# Substitutions in a nanobody against a DUF2508 protein

The target is a DUF2508 domain-containing protein from Anoxybacter fermentans.

Target sequence: MIVERFKDLVYEYWNSSSEETVRLREEIEDAKKDWICAQNYFQNVTDPDLIDHAIYMLEAAEAKYTYLLKQARNSMIR

Starting nanobody, numbered sequentially along the chain: QVQLQESGGGLVQAGGSLRLSCAASGSDGIIRRMGWYRQAPGKQREFVAISFGDLTNYAGSVKGRFTISRDNAKNTVYLQMNSLEPEDTAVYYCNVVWEGTRYWGQGTQVTVSA

A model of the two together, with the target as the first chain:
Amino acid sequence: MIVERFKDLVYEYWNSSSEETVRLREEIEDAKKDWICAQNYFQNVTDPDLIDHAIYMLEAAEAKYTYLLKQARNSMIR
Amino acid sequence: QVQLQESGGGLVQAGGSLRLSCAASGSDGIIRRMGWYRQAPGKQREFVAISFGDLTNYAGSVKGRFTISRDNAKNTVYLQMNSLEPEDTAVYYCNVVWEGTRYWGQGTQVTVSA
């Protein structure tokens, strides 16, 4: 999965002390919390319409988290 | 177009087990959203279980007794139904969503006798 390949880059990024790196790290942590929240929501809804809603939330959260991980990788690779 | 082929239904005594299968064909990739719904006579179709990638969820009435699983290589979802009760009697429908379109199977009858 694309998220698994970027985990190693995120660990290296988190060891950096630059101000740009710190701000992006905070955004990635917030997006990760939102993604986990969407997972918990999905696991606890049973109404079919709410299941649809939960999956939209998961897809949006995955997209944002993936985007931010790519931004972290691009900042490291220049 | 996705096509669904369900199997595994039948008649079983209370306390028994059945395993349902639903094979999806016609997608050009792994289907992430696959699930099971059921409809008893005179009732509305109700949620049973869903798999979204590695995430799963269950209706409260089946949690602990039913297990959803998948084989991504075959684009197939399974429902292992243990400790069946007469109240589980229904037509069980496979459901997948692929590229924004929802597909339903033809349904397979599960009948649990006392």

The structures and outcomes here are computed rather than measured, so every effect on binding should be read as a prediction.

1. With R33Q, A59L and R102F, the nanobody is predicted to bind worse than the starting design, which remains the incumbent, the best so far. Binder R33 in CDR1 and R102 in CDR3 both form salt bridges with target D52, and R33 also rests against target I55, while A59 in CDR2 only grazes target T46. The substitutions remove both positive charges paired with the aspartate, a plausible cost. The variant has no reliable pose, however, and the three effects cannot be separated.

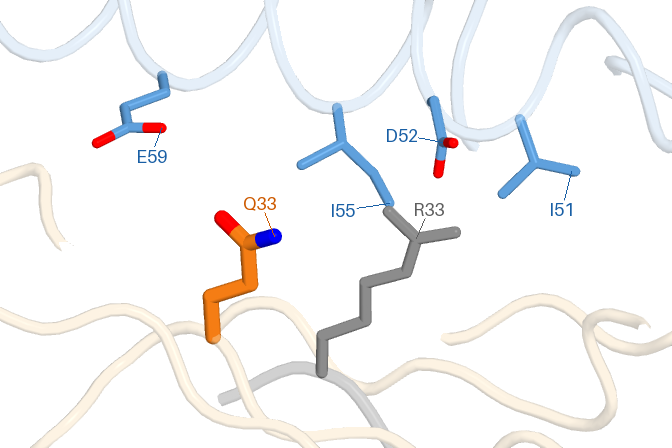
R33Q near target I51, D52, I55 and E59, with the old side chain in gray, the new one in orange and target residues in blue. Each close-up shows one of several predicted models, with close polar atoms joined by dashes; the description keeps to bonds found in a majority of the models.

2. R32K, L55F and T56N leave predicted affinity about the same, and the incumbent stays. In CDR1, lysine preserves the salt bridge that R32 makes with target E62, suggesting that either positive side chain can serve. In CDR2, F55 keeps the leucine's contacts with target Q39 and F42 and exchanges target L58 for Q43. N56, like the threonine, only brushes target F42 and Q43, and binder F47 gains packing against target P48.

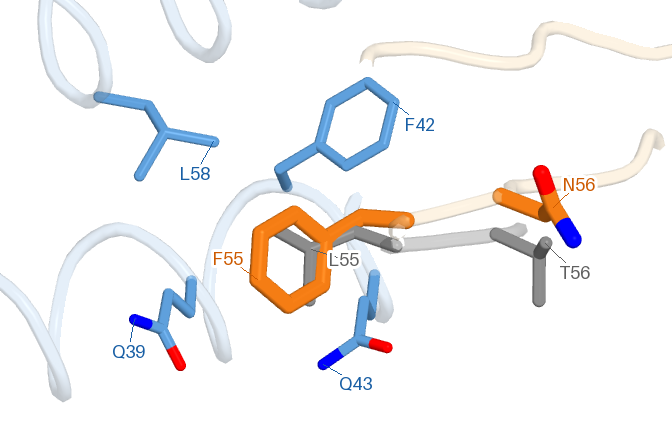
L55F and T56N beside target Q39, F42, Q43 and L58.

3. A variant carrying R32T, R33K and T56N is less likely to bind, by the model, and is set aside. Threonine is short and neutral, so it cannot reproduce the salt bridge from binder R32 to target E62. Lysine keeps the charge with which R33 engages target D52, and position 56 has little contact to lose. The missing charge at 32 is a reasonable suspect, but it is not tested alone, and the pose is too uncertain to show new contacts.

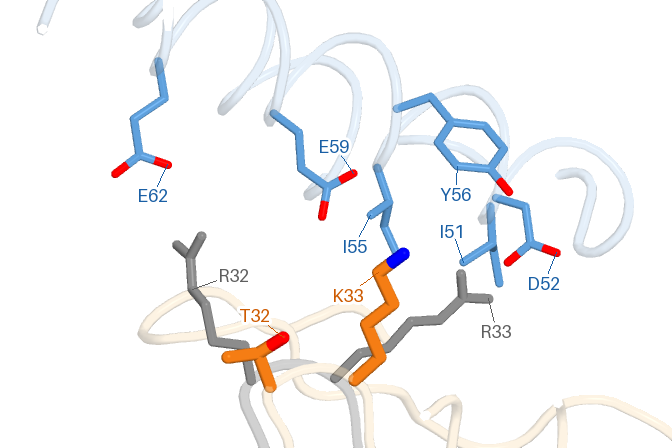
R32T and R33K with target D52, I55, Y56, E59 and E62.

4. D28T makes no appreciable difference to predicted binding and is not kept. Neither aspartate nor threonine at this CDR1 position holds a steady contact with the target, so removing the negative charge appears to leave the interface undisturbed.

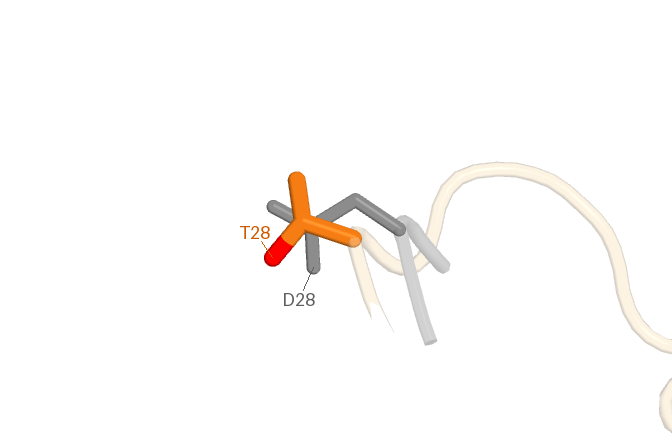
D28T, with no target residue close enough to be drawn.

5. With W98L, the nanobody is predicted to bind about as well as the incumbent, which stays. Tryptophan in CDR3 often anchors an antibody interface, but this one makes no lasting contact with the target, and neither does the smaller leucine.

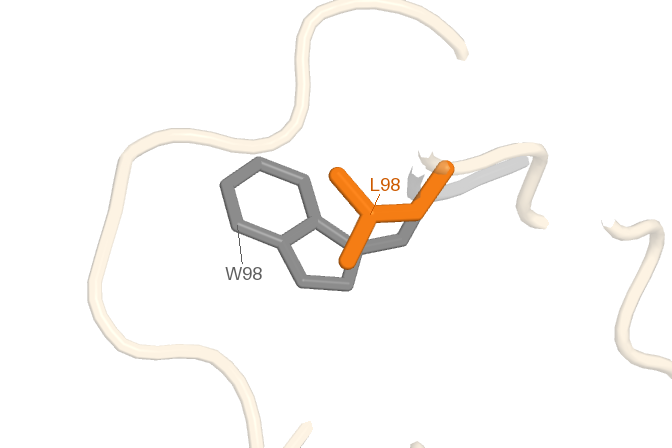
W98L, with no target residue within drawing range.

6. L55K, Y58N and R102H together are expected neither to help nor to hurt, and are not carried forward. Binder K55 still packs against target Q39 and F42, trades target L58 for Q43, and adds a hydrogen bond to Q39, as suits a hydrocarbon stem with a polar tip. Binder position 58 loses a faint touch on target T46, while binder F47 picks up target P48. H102 gives up the salt bridge to target D52, so that bridge is either dispensable here or offset by the gains.

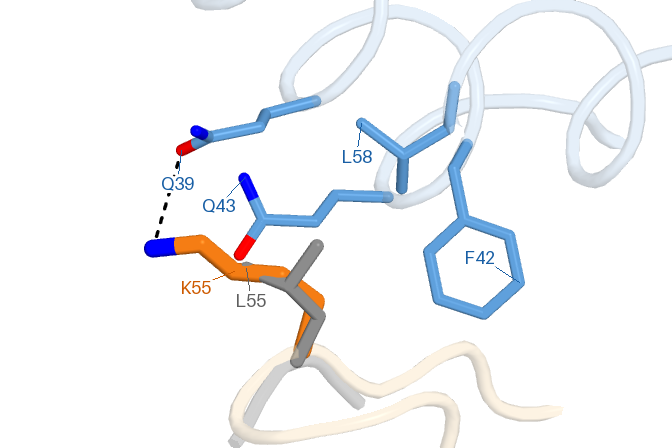
L55K among target Q39, F42, Q43 and L58.

7. On combining R33L, T56I and N57D, predicted affinity decreases sharply, and the incumbent stands. Binder N57 hydrogen-bonds to the backbone of target F42 and V45 and lies against target Q43. Aspartate has a similar shape, but its charged side chain cannot donate a hydrogen bond, which may spoil that fit. Leucine also removes the charge that R33 offers target D52, while T56 has only marginal contacts at stake. No dependable pose emerges, and the loss cannot be assigned to one substitution.

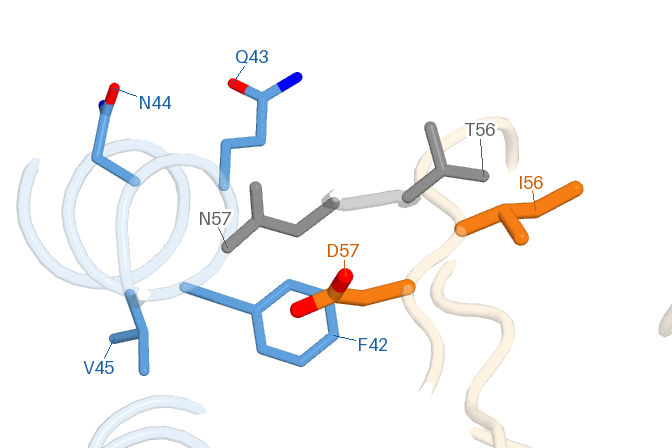
N57D and T56I next to target F42, Q43, N44 and V45.

8. R32Q, F52Y and L55I give a nanobody predicted to bind more weakly, and none is retained. Glutamine lacks the charge for the salt bridge to target E62. Binder F52, in CDR2, sits against target F42, I55, L58 and E59, a largely nonpolar patch where a tyrosine hydroxyl might be hard to accommodate. Isoleucine reshapes the side chain that meets target Q39, F42 and L58. Any of these could contribute, and the model cannot place the variant with confidence.

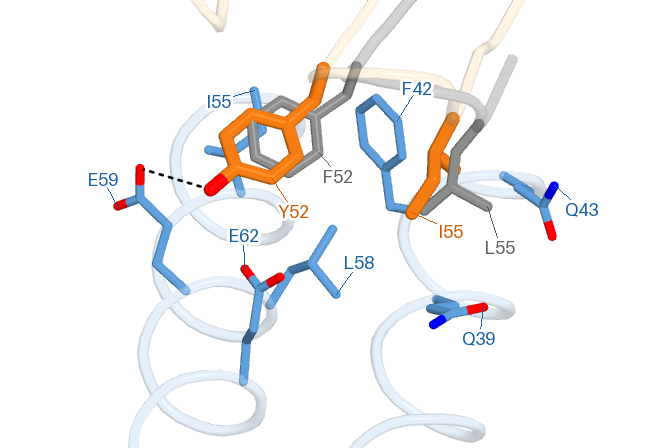
F52Y and L55I with target Q39, F42, I55, L58 and E59.

9. The combination of R33P, I50L and R102F is expected to hurt binding greatly and is dropped. As in trial 1, both arginines that pair with target D52 are gone. Proline also restricts the backbone and removes its amide hydrogen, and leucine moves the branch point of binder I50, which fits against target F42 and I51. Altered shape may therefore add to lost charge, though there is no trustworthy pose to confirm it.

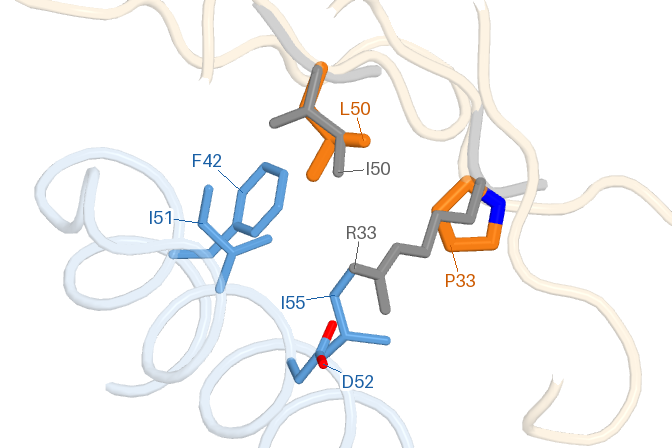
I50L and R33P, laid onto the earlier design's pose, near target F42, I51, D52 and I55.

10. F52D alone makes the nanobody far less likely to bind, by the model, so the phenylalanine stays. Its ring covers target F42, I55, L58 and E59, whereas the aspartate variant finds no convincing pose. The likely reason is that a short, charged side chain cannot replace that packing, is costly to strip of water, and would sit near the like charge of target E59.

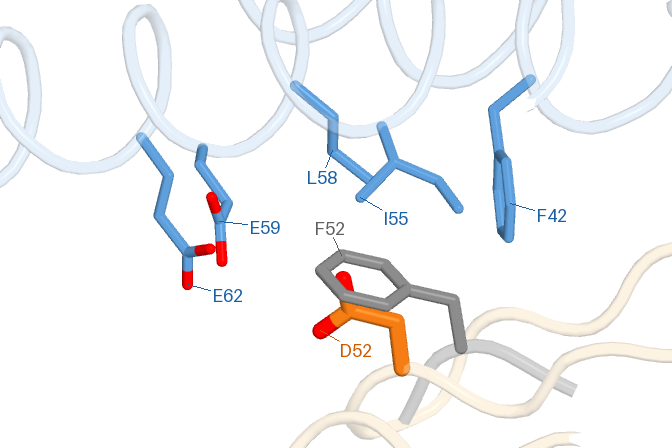
F52D facing target F42, I55, L58, E59 and E62.

11. F52L leaves predicted binding essentially unchanged and does not displace the incumbent. Leucine retains contact with target F42, I55 and L58 and loses only E59. Elsewhere, binder F47 gains target P48, binder L55 moves from target L58 to Q43, and binder N57 stops packing against that glutamine. Read with trial 10, this suggests that position 52 needs hydrophobic bulk, but that the bulk need not be aromatic.

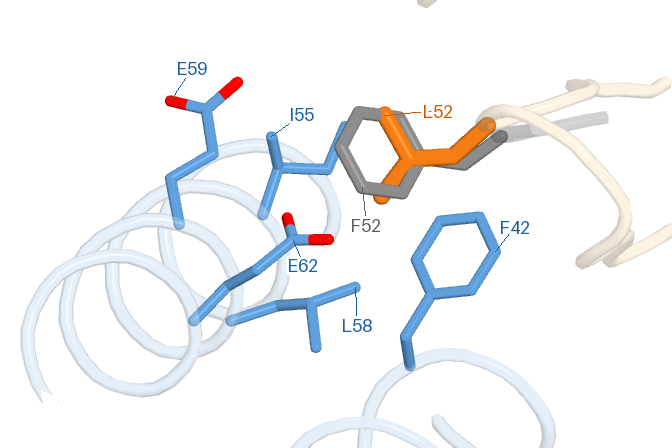
F52L facing target F42, I55, L58, E59 and E62.

12. With R33I, the nanobody is predicted to bind more tightly, and this variant becomes the incumbent. Isoleucine gives up the salt bridge to target D52 but keeps the packing against target I55, while binder L55 shifts from target L58 to Q43. A compact nonpolar side chain may suit target I55 better than a long, flexible, charged one, particularly with binder R102 still paired to the aspartate. Losing the R33 bridge is thus not enough to explain the earlier setbacks at this position, all of which include other substitutions.

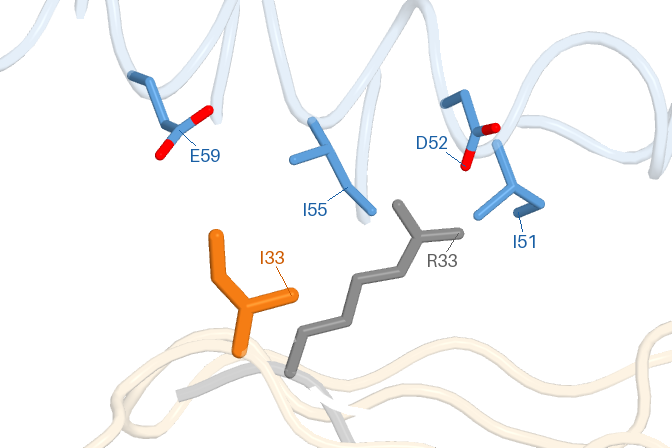
R33I alongside target I51, D52, I55 and E59.

13. When I33N, L55V and N57R are made in the new incumbent, predicted affinity decreases steeply, and they are discarded. Binder N33 hydrogen-bonds to target E59 instead of packing against target I55, and V55 keeps target F42 and Q43 but loses Q39. R57 retains the backbone hydrogen bonds to target F42 and V45 and packs against both residues. The pose also shifts: binder R32 and F52 gain packing on target E62, binder F47 gains target I55 as F52 loses it, and R102 loses its bridge to target D52. The new contacts apparently do not make up for the old, although no single cause is isolated.

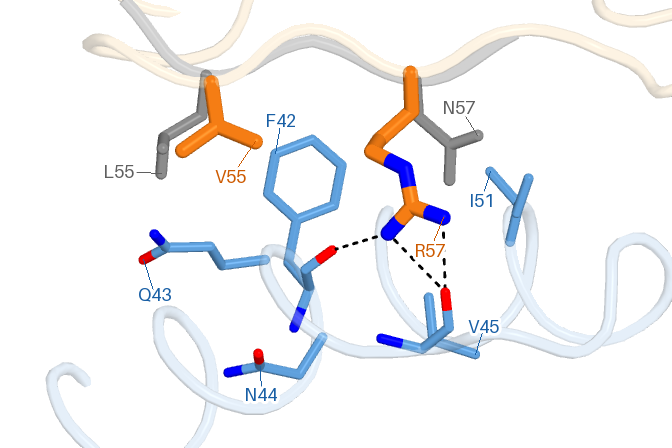
N57R and L55V near target F42, Q43, N44, V45 and I51, with the old binder laid onto the new pose.

14. A nanobody bearing R32G, I50R and S51G is predicted to bind much worse, and the incumbent holds. Glycine at 32 cannot pair with target E62. Binder I50 lies against target F42 and I55 in the incumbent, so arginine would bring a large charged group into a nonpolar setting. Binder S51 only skims target F42, but two new glycines could loosen the backbone. These remain inferences, because the variant's position on the target is unresolved.

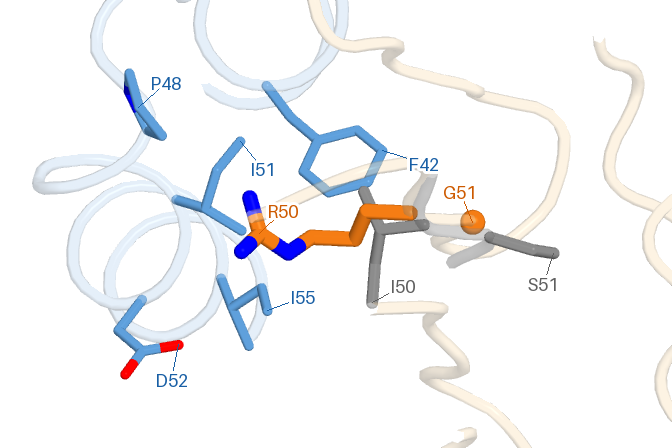
I50R and S51G, laid onto the earlier design's pose, with target F42, P48, I51, D52 and I55.

15. T101V has little effect on predicted affinity and is not adopted. It replaces a hydroxyl with a methyl group in CDR3, but neither side chain steadily engages the target, so the added hydrophobic surface seems to have no partner.

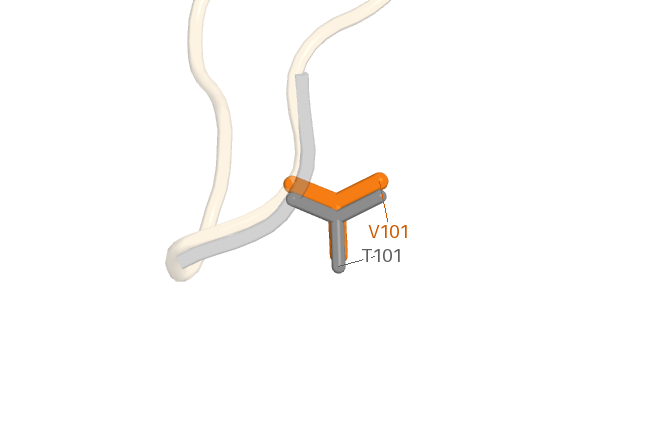
T101V, with no target residue near enough to appear.

16. With G29S, G53D and V97L, predicted affinity increases, and all three join R33I in the incumbent. Binder positions 29 and 53 have no steady target contact before or after. V97 in CDR3 has none either, but leucine, longer by one carbon, reaches target I55, which binder I33 and F52 also contact. Fuller burial of that residue is the most direct explanation, though effects of the two glycine replacements on loop shape cannot be excluded.

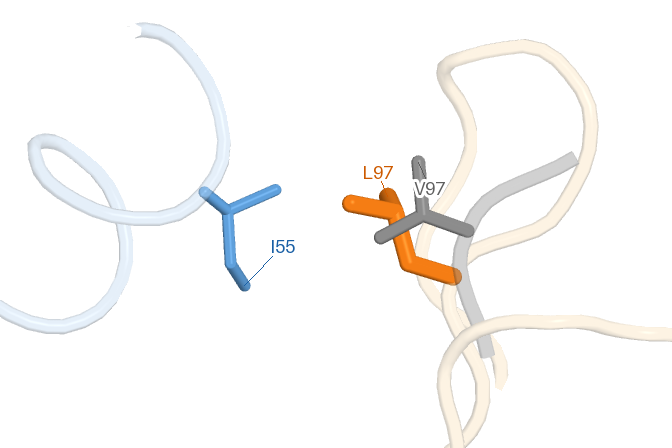
V97L beside target I55.

17. D28N, I33Y and D54G yield a variant predicted to bind far more weakly, leaving the incumbent in place. Binder positions 28 and 54 make no steady contact in either form, and Y33 packs against target I55 as the isoleucine does. The contacts do not explain the loss. Tyrosine may be too bulky here, or the other substitutions may alter the loops.

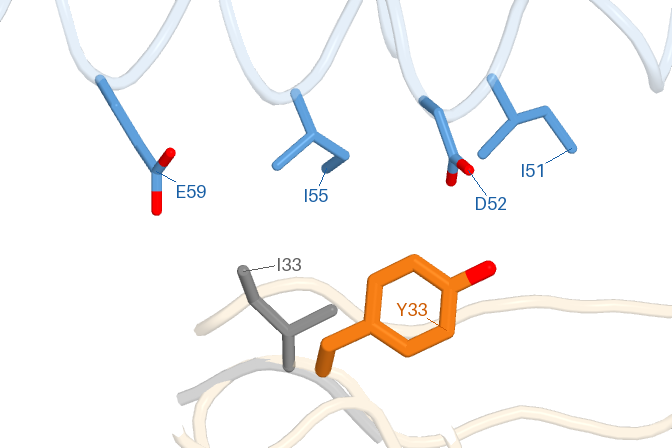
I33Y near target I51, D52, I55 and E59.

The best design overall is that of trial 16, which differs from the start by G29S, R33I, G53D and V97L. It is predicted to bind far better than the starting nanobody, and its interface is modelled with moderate confidence.

Final sequence: QVQLQESGGGLVQAGGSLRLSCAASGSDSIIRIMGWYRQAPGKQREFVAISFDDLTNYAGSVKGRFTISRDNAKNTVYLQMNSLEPEDTAVYYCNVLWEGTRYWGQGTQVTVSA

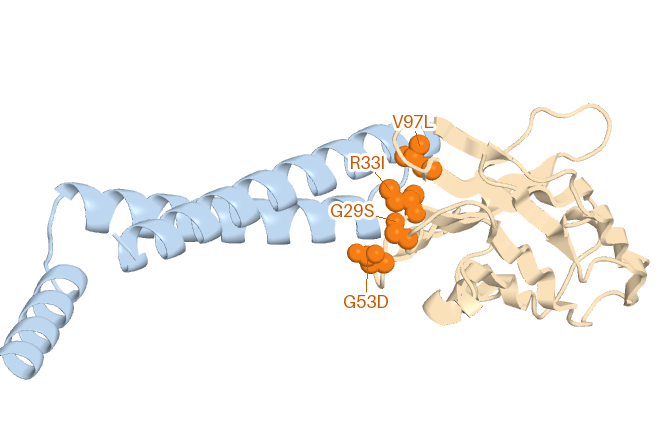
The whole final complex, with the target in pale blue, the binder in pale orange and the side chains that differ from the start as orange spheres.

Against this mostly helical site, the predictions favor a binder that covers target F42, I51, I55 and L58 with nonpolar side chains. Binder position 52 is central and accepts phenylalanine or leucine. Isoleucine at 33, against target I55, is the only substitution predicted to help on its own, and leucine at 97 reaches the same residue as part of a favorable combination with S29 and D53. Binder I50 and framework F47 extend the cover over target F42, P48 and I51. Binder position 55, against target Q39, F42 and Q43, appears more tolerant, with phenylalanine and lysine each replacing leucine in combinations of unchanged predicted affinity.

Around this core, the favored designs keep a positive side chain at binder 32 for target E62 and asparagine at 57 for the backbone of target F42 and V45. Binder R102 pairs with target D52, though the evidence that it is needed is weaker. The predictions argue most clearly against aspartate at binder 52. From combined substitutions, they also caution against arginine at 50, a charge at 57, a neutral residue at 32, and proline, tyrosine or asparagine at 33. The single substitutions at 28, 98 and 101, which make no steady contact with the target, offer no predicted gain.